Mutations in a minibinder against phage protein GP46

The target was phage protein GP46, from Bacteroidota: MRYLVIDAAMSGTGIRNKYEGGYINPEDLSLSLAIRQRLNAWLSKYENEHYNNFADDNIINELDQEGKEIALMIKSELMVVKIEYFSDARLTTEII

The starting binder was: KKKKKKMKKIIKKVLKGGNGKTKKKKEKKLVRILLRLAMSDISRALQELDASIRSGNSSNIPYIRSLLEDAMAYLEEVYRILKQ

Predicted structure:
């Protein structure tokens, strides 16, 4: 069973191993194109906020909500995984 | 060494994207970004440490060390900027 973390760390892929560390290429998990496209767009938007120092709480709330939705989609598609979501903006973890 | 390449890329992007802004304003923005990155890495390292303690599994210790090394590099750069 894999244990994954979804986060928007700078230069990450959006998906990392919780215990072994290291970011996983979404294609190596055979994730659908729809999920991979949404993940990449989300990472790009979140990266912009890293450079803006997360100045807008409404944008952060929207990005973290979208990140959790993506995490749920990944969990549903992979089925036999544990997933956490880590908010880089708020430094918080949520089990998905 | 590889971790400093990641930090240099971040620094270049912040300084390049600040057209028309003073060096001091760009450096203040950079300090804020580096501090948040360091805090993120430390928060992750603490979470992974807690998980290791609860599970008795130490396979993530190299990852924890890597996170702390990244955080220290970010903080050292912040210190360098602020003391100049």
């Amino acid at each position: 069973m894999r244990y994954l973390v979804i986060d928007a760390a700078m230069s990450g892929t959006g998906i990392r191993n919780k215990y072994e560390g290291g970011y996983i290429n979404p294609e190596d998990l055979s994730l659908s194109l729809a999920i991979r496209q949404r993940l990449n767009a989300w990472l790009s938007k979140y990266e912009n906020e890293h450079y803006n120092n997360f100045a807008d709480d409404n944008i952060i709330n929207e990005l973290d909500q979208e990140g959790k939705e993506i995490a749920l989609m990944i969990k549903s598609e992979l089925m036999v995984v544990k997933i956490e979501y880590f908010s880089d903006a708020r430094l918080t973890t949520e089990i998905i | 060494k590889k971790k400093k390449k990641k930090m240099k890329k971040i620094i270049k992007k912040v300084l390049k994207g600040g057209n028309g802004k003073t060096k001091k304003k760009k450096e203040k923005k950079l300090v804020r970004i580096l501090l948040r990155l360091a805090m993120s890495d430390i928060s992750r390292a603490l979470q992974e440490l807690d998980a290791s303690i609860r599970s008795g599994n130490s396979s993530n210790i190299p990852y924890i060390r890597s996170l702390l090394e990244d955080a220290m590099a970010y903080l050292e750069e912040v210190y360098r900027i602020l003391k100049q």

All structures and binding effects described here were computed, not measured.

1. The R32→N, R36→L mutant showed poorer predicted binding than the starting design, our running best. On the binder's second helix, R36 had rested against target N53 and F54 and hydrogen-bonded to the backbone of A89, while R32 only grazed N53. Leucine cannot make that bond, a plausible cost, but the mutant could not be placed reliably on the target.

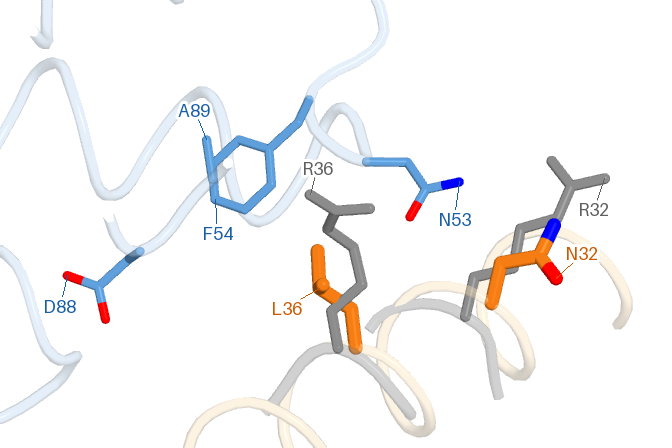
Binder R36→L and R32→N, with old side chains in gray, new ones in orange, and target N53, F54, D88 and A89 in blue. Here and below, any dashes link polar atoms that lie close in one sampled model; the text goes by what most predictions agree on, which may be fewer bonds.

2. The Q47→Y, Y63→H mutant lost predicted affinity. Binder Q47, on helix 2, had touched target F86 and hydrogen-bonded to T93. Binder Y63, on helix 3, had hydrogen-bonded to target R16 and lain against G21. Either bond may have suffered, but there was no dependable model of the new complex.

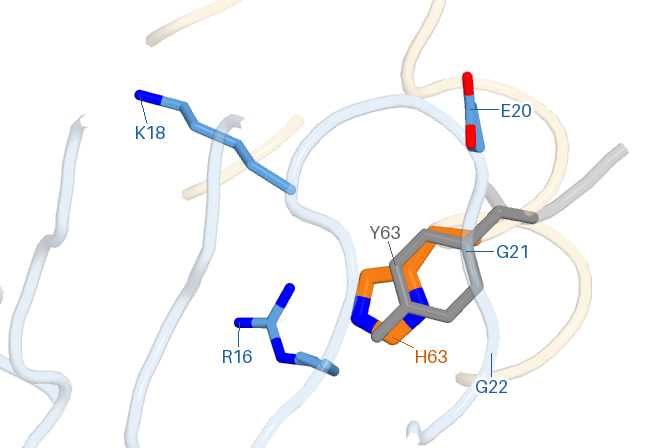
Binder Y63→H beside target R16, K18, E20, G21 and G22.

3. What K6→R produced was essentially unaltered predicted binding. On binder helix 1, the lysine had touched target M10 and S11 and hydrogen-bonded to the M10 backbone. Arginine kept only the S11 contact, suggesting that the bond mattered little. The running best kept its lysine.

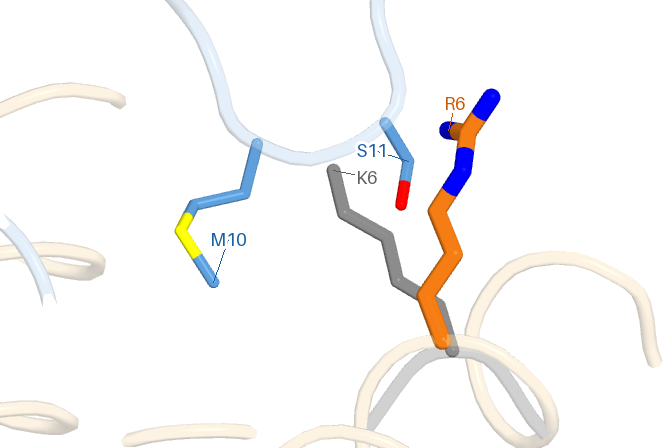
Binder K6→R beside target M10 and S11.

4. For predicted binding, R36→L with S59→F was harmful. Binder S59, in a loop, had only brushed target Y19, and the arginine that bonded to target A89 was again removed. That recurrence cast suspicion on position 36, though the mutations came together and their new contacts were uncertain.

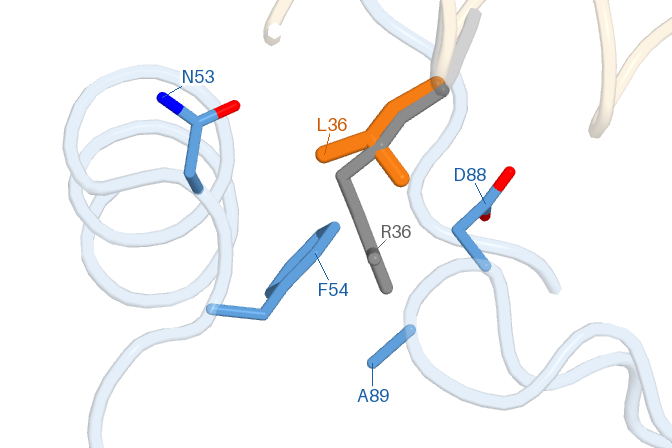
Binder R36→L, laid onto the earlier design's pose, with target N53, F54, D88 and A89.

5. The M39→R mutant showed about the same predicted binding and was not kept. Both side chains, on binder helix 2, lay against target L91. The hydrocarbon stem of arginine presumably stood in for methionine.

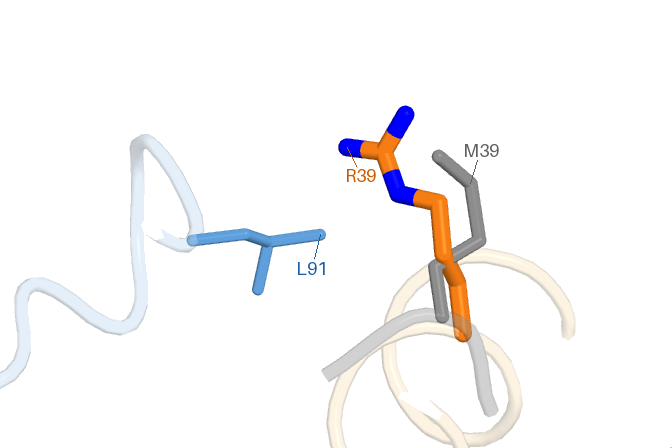
Binder M39→R beside target L91.

6. With K29→I, the binder lost affinity in the prediction. K29, on helix 2, had made only glancing contact with target Y51 and N53, and the mutant had no trustworthy placement. Such faint contacts did not explain the loss.

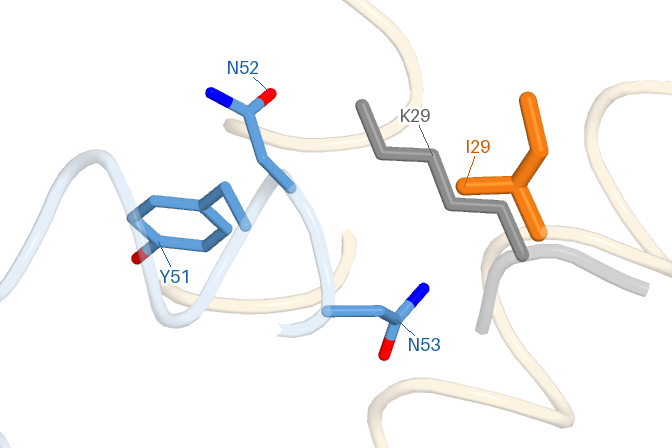
Binder K29→I beside target Y51, N52 and N53.

7. What K13→P produced was weaker modelled binding. Binder K13 had formed a salt bridge with target E47 and leaned on Y51. Proline has no charge and tends to break helices, so it may have disturbed helix 1 as well, although the resulting arrangement was unresolved.

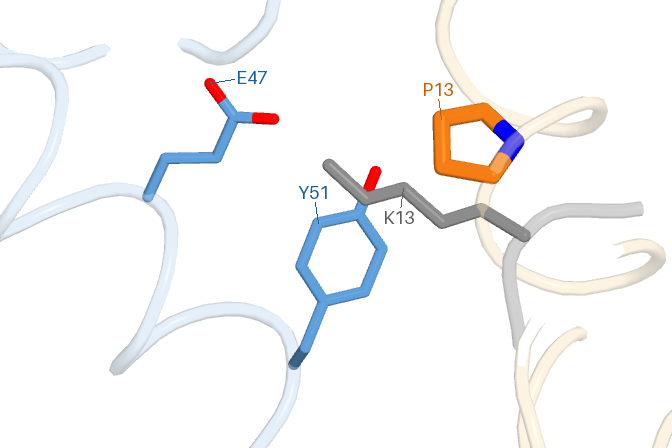
Binder K13→P beside target E47 and Y51.

8. For binding to the target, R36→Y with Q47→N was predicted to be harmful. Tyrosine might not reproduce the arginine's bond to target A89, and asparagine, a carbon shorter than glutamine, might fall short of target T93. Without a reliable complex, both remained conjectures.

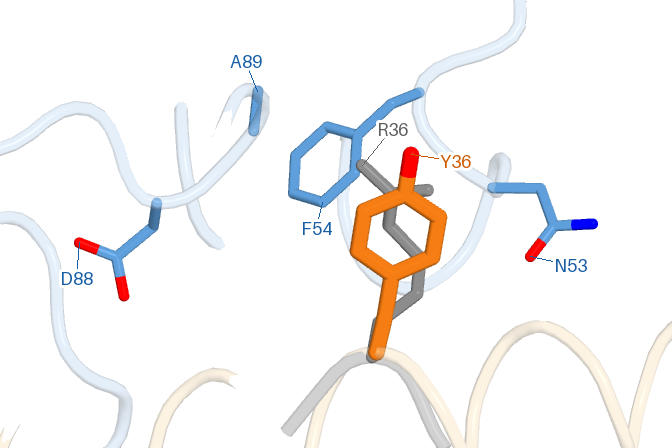
Binder R36→Y beside target N53, F54, D88 and A89.

9. The R36→N, R44→W mutant showed poorer computed binding, leaving the starting design as the running best. Binder R44, on helix 2, had formed salt bridges with target D7 and D88, which neutral tryptophan cannot do. The R36 side chain was replaced too, and no convincing placement emerged to help apportion the blame.

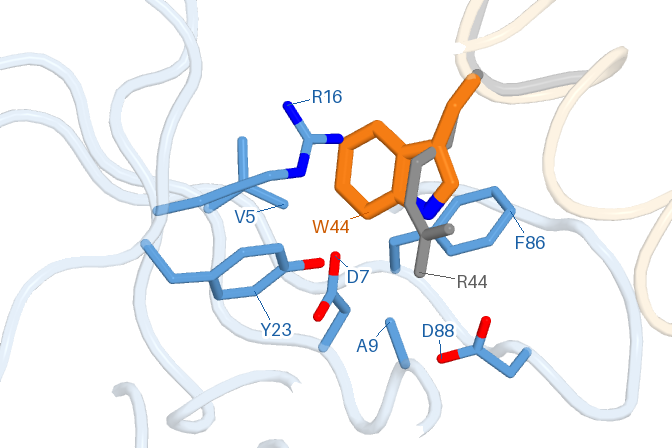
Binder R44→W, laid onto the earlier design's pose, with target residues including D7, R16, F86 and D88.

10. The R54→E mutant gained a great deal of predicted affinity and became the running best. On binder helix 2, the arginine had no lasting target contact, and glutamate merely skimmed target Y19, so contacts did not explain the gain. Perhaps reversing the charge suited a lysine-rich binder approaching target R16 and K18.

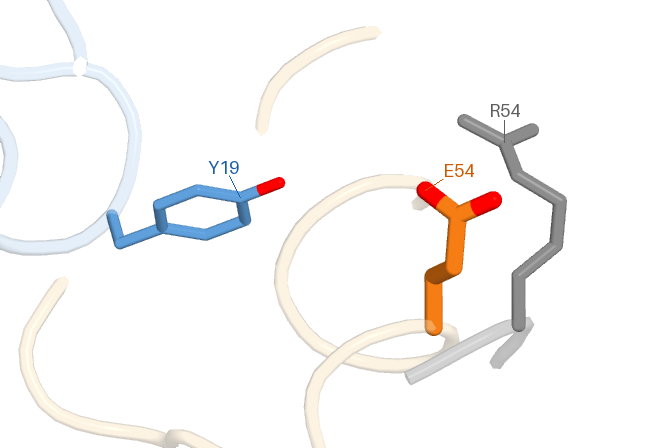
Binder R54→E beside target Y19.

11. What L37→F and E54→K produced was much weaker predicted binding. On binder helix 2, F37 kept the leucine's contact with target M10 and added H50, but binder I10 lost its hold on target M10, and binder K54 did not engage the target. Restoring positive charge there may have undone the previous gain, though crowding by phenylalanine could also have contributed.

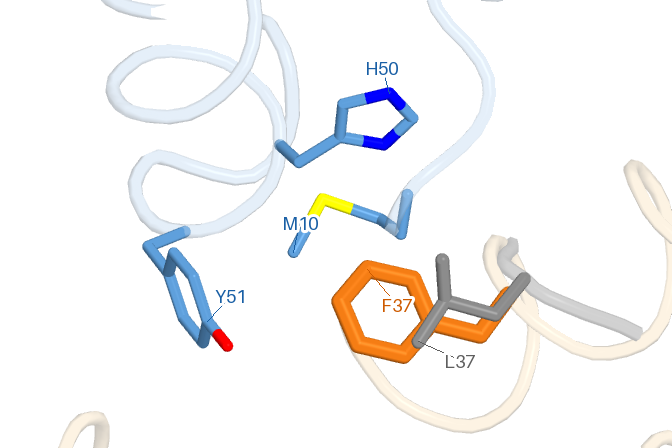
Binder L37→F beside target M10, H50 and Y51.

12. For modelled binding, Q47→S was harmful. The binder's glutamine had reached target F86 and T93, whereas serine made no persistent contact. Since this mutation came alone, it suggested that position 47 needed enough length to span the gap.

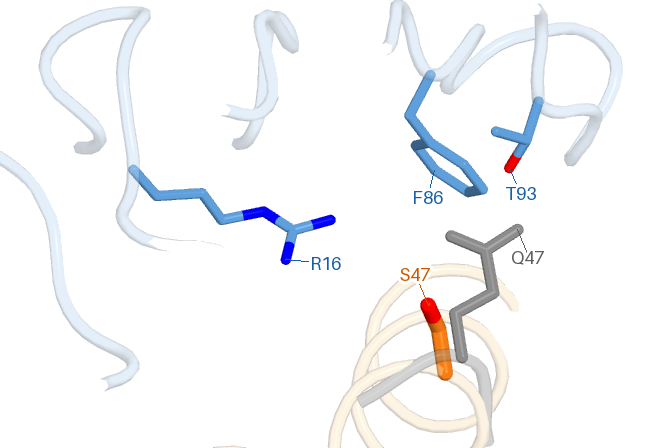
Binder Q47→S beside target R16, F86 and T93.

13. The Q47→E, S55→I mutant showed better predicted binding, and both mutations joined the running best. Binder E47 kept the contacts with target F86 and T93 and added a salt bridge to R16, despite lying near the negatively charged E84. On helix 2, binder I55 met target Y19 as serine had, but with a larger hydrophobic side chain. Elsewhere, binder E54 gained a hydrogen bond to Y19, binder N60 left that ring, and binder R44 settled against target A9 and F86. Either charge pairing or packing could have helped.

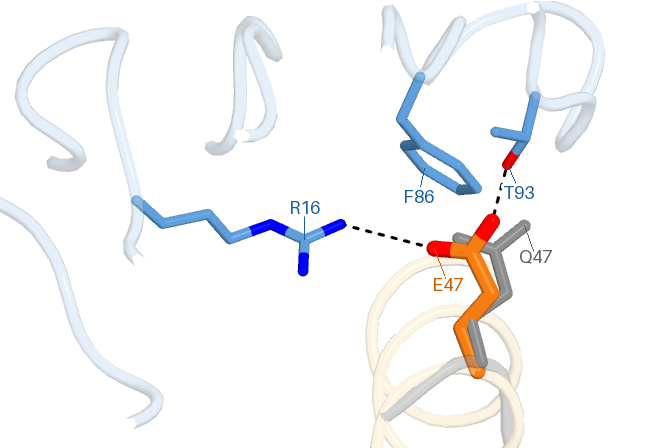
Binder Q47→E beside target R16, F86 and T93.

14. With S59→K and Y63→F, the binder gained predicted affinity, giving a new running best. Its loop residue 59 still touched target E20, and its ring at 63 still lay across target R16, G21, G22 and Y23, while binder K13 lost its salt bridge to target E47. The contacts thus offered no clear explanation. Lysine may have complemented the acidic E20, or phenylalanine may have been easier to bury without a hydroxyl.

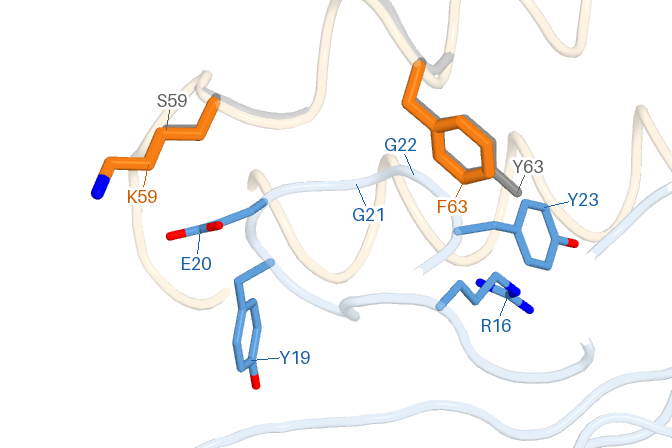
Binder Y63→F and S59→K beside target R16, Y19, E20, G21, G22 and Y23.

15. What N57→S and V78→A produced was practically unaltered computed binding, and neither was carried forward. Binder loop residue 57 gave up a marginal contact with target Y19, while binder E54 gained packing against that ring. Position 78, on helix 3, had no sustained target contact either way, so both sites seemed peripheral.

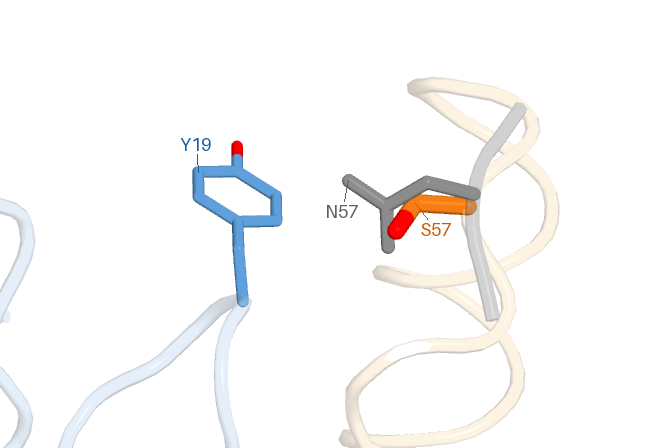
Binder N57→S beside target Y19.

16. For predicted binding, K6→R with R44→L was very harmful. Binder L44 retained only the contact with target F86, giving up A9, R16 and the salt bridges to D7 and D88. Binder R6 hydrogen-bonded to the target M10 backbone, and binder I10 and E54 gained packing, without making up the difference. Because K6→R alone had been neutral in the starting design, the lost salt bridges were the likelier cause.

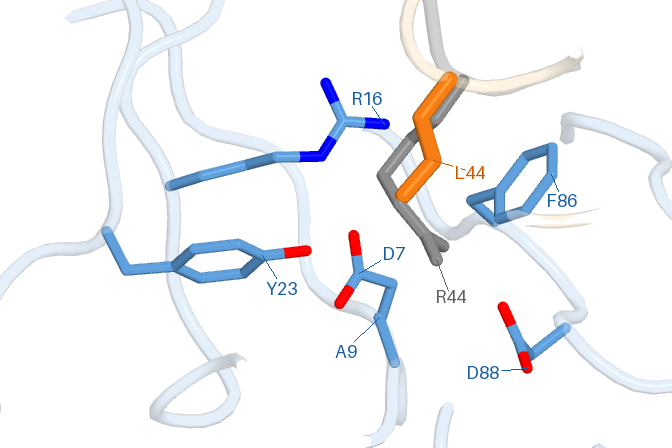
Binder R44→L beside target D7, A9, R16, Y23, F86 and D88.

17. The I10→M, R36→I mutant showed poorer predicted binding. On binder helix 1, methionine touched target Y51 as isoleucine had. Binder I36 lay against target N53 and F54 but lacked the bond to A89. Binder V14 also parted from target Y51, and binder N60 from target E20. Packing alone may not have sufficed at position 36, although R36 was never mutated by itself.

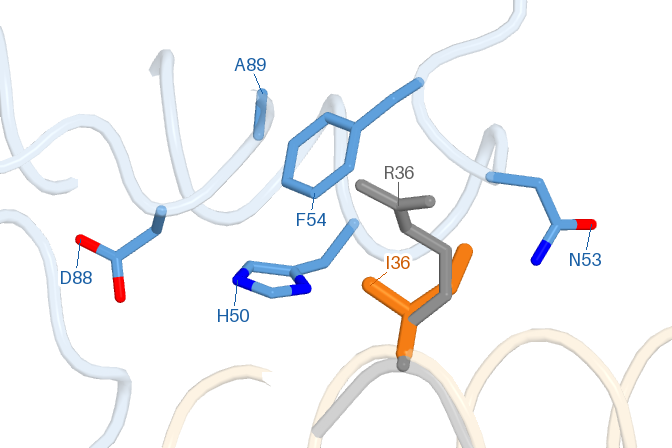
Binder R36→I beside target H50, N53, F54, D88 and A89.

The overall best was mutant 14, which carried Q47→E, R54→E, S55→I, S59→K and Y63→F. Its interface was modelled with confidence, and its predicted binding was far better than that of the starting design.

Its sequence was: KKKKKKMKKIIKKVLKGGNGKTKKKKEKKLVRILLRLAMSDISRALEELDASIEIGNSKNIPFIRSLLEDAMAYLEEVYRILKQ

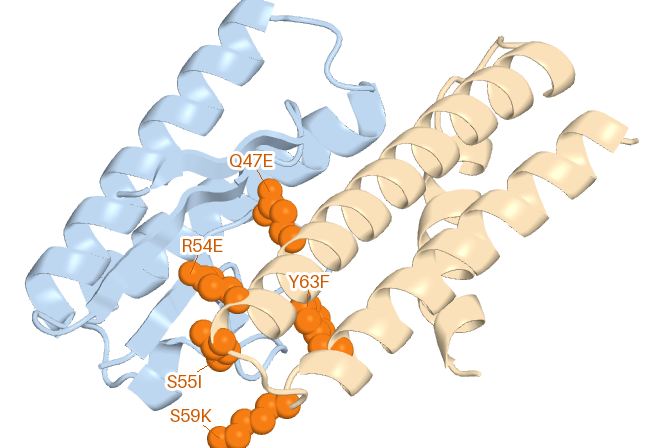
The whole final complex, with the target in pale blue, the binder in pale orange, and side chains that differ from the start as orange spheres.

So what did this target want from a binder? Along helix 2, the predictions favored arginine at binder position 44, facing target D7 and D88, and apparently another at 36, reaching the target A89 backbone. At 47 they favored a polar side chain long enough to meet target F86 and T93, and at 54 glutamate, the only single mutation to bring a large gain. Binder S40 and E48 supplied further polar links, to target D88 and R16, but were never varied.

On either side, the best model placed binder I10, K13, V14 and I33 against target Y51, a hydrophobic I55 against target Y19, a basic K59 beside target E20, and an aromatic F63 over target G21 and G22. The last three arrived in double mutants, so their individual worth remained open. The predictions argued against replacing the arginines at 36 and 44, shortening residue 47, or putting positive charge at 54, proline at 13 or isoleucine at 29.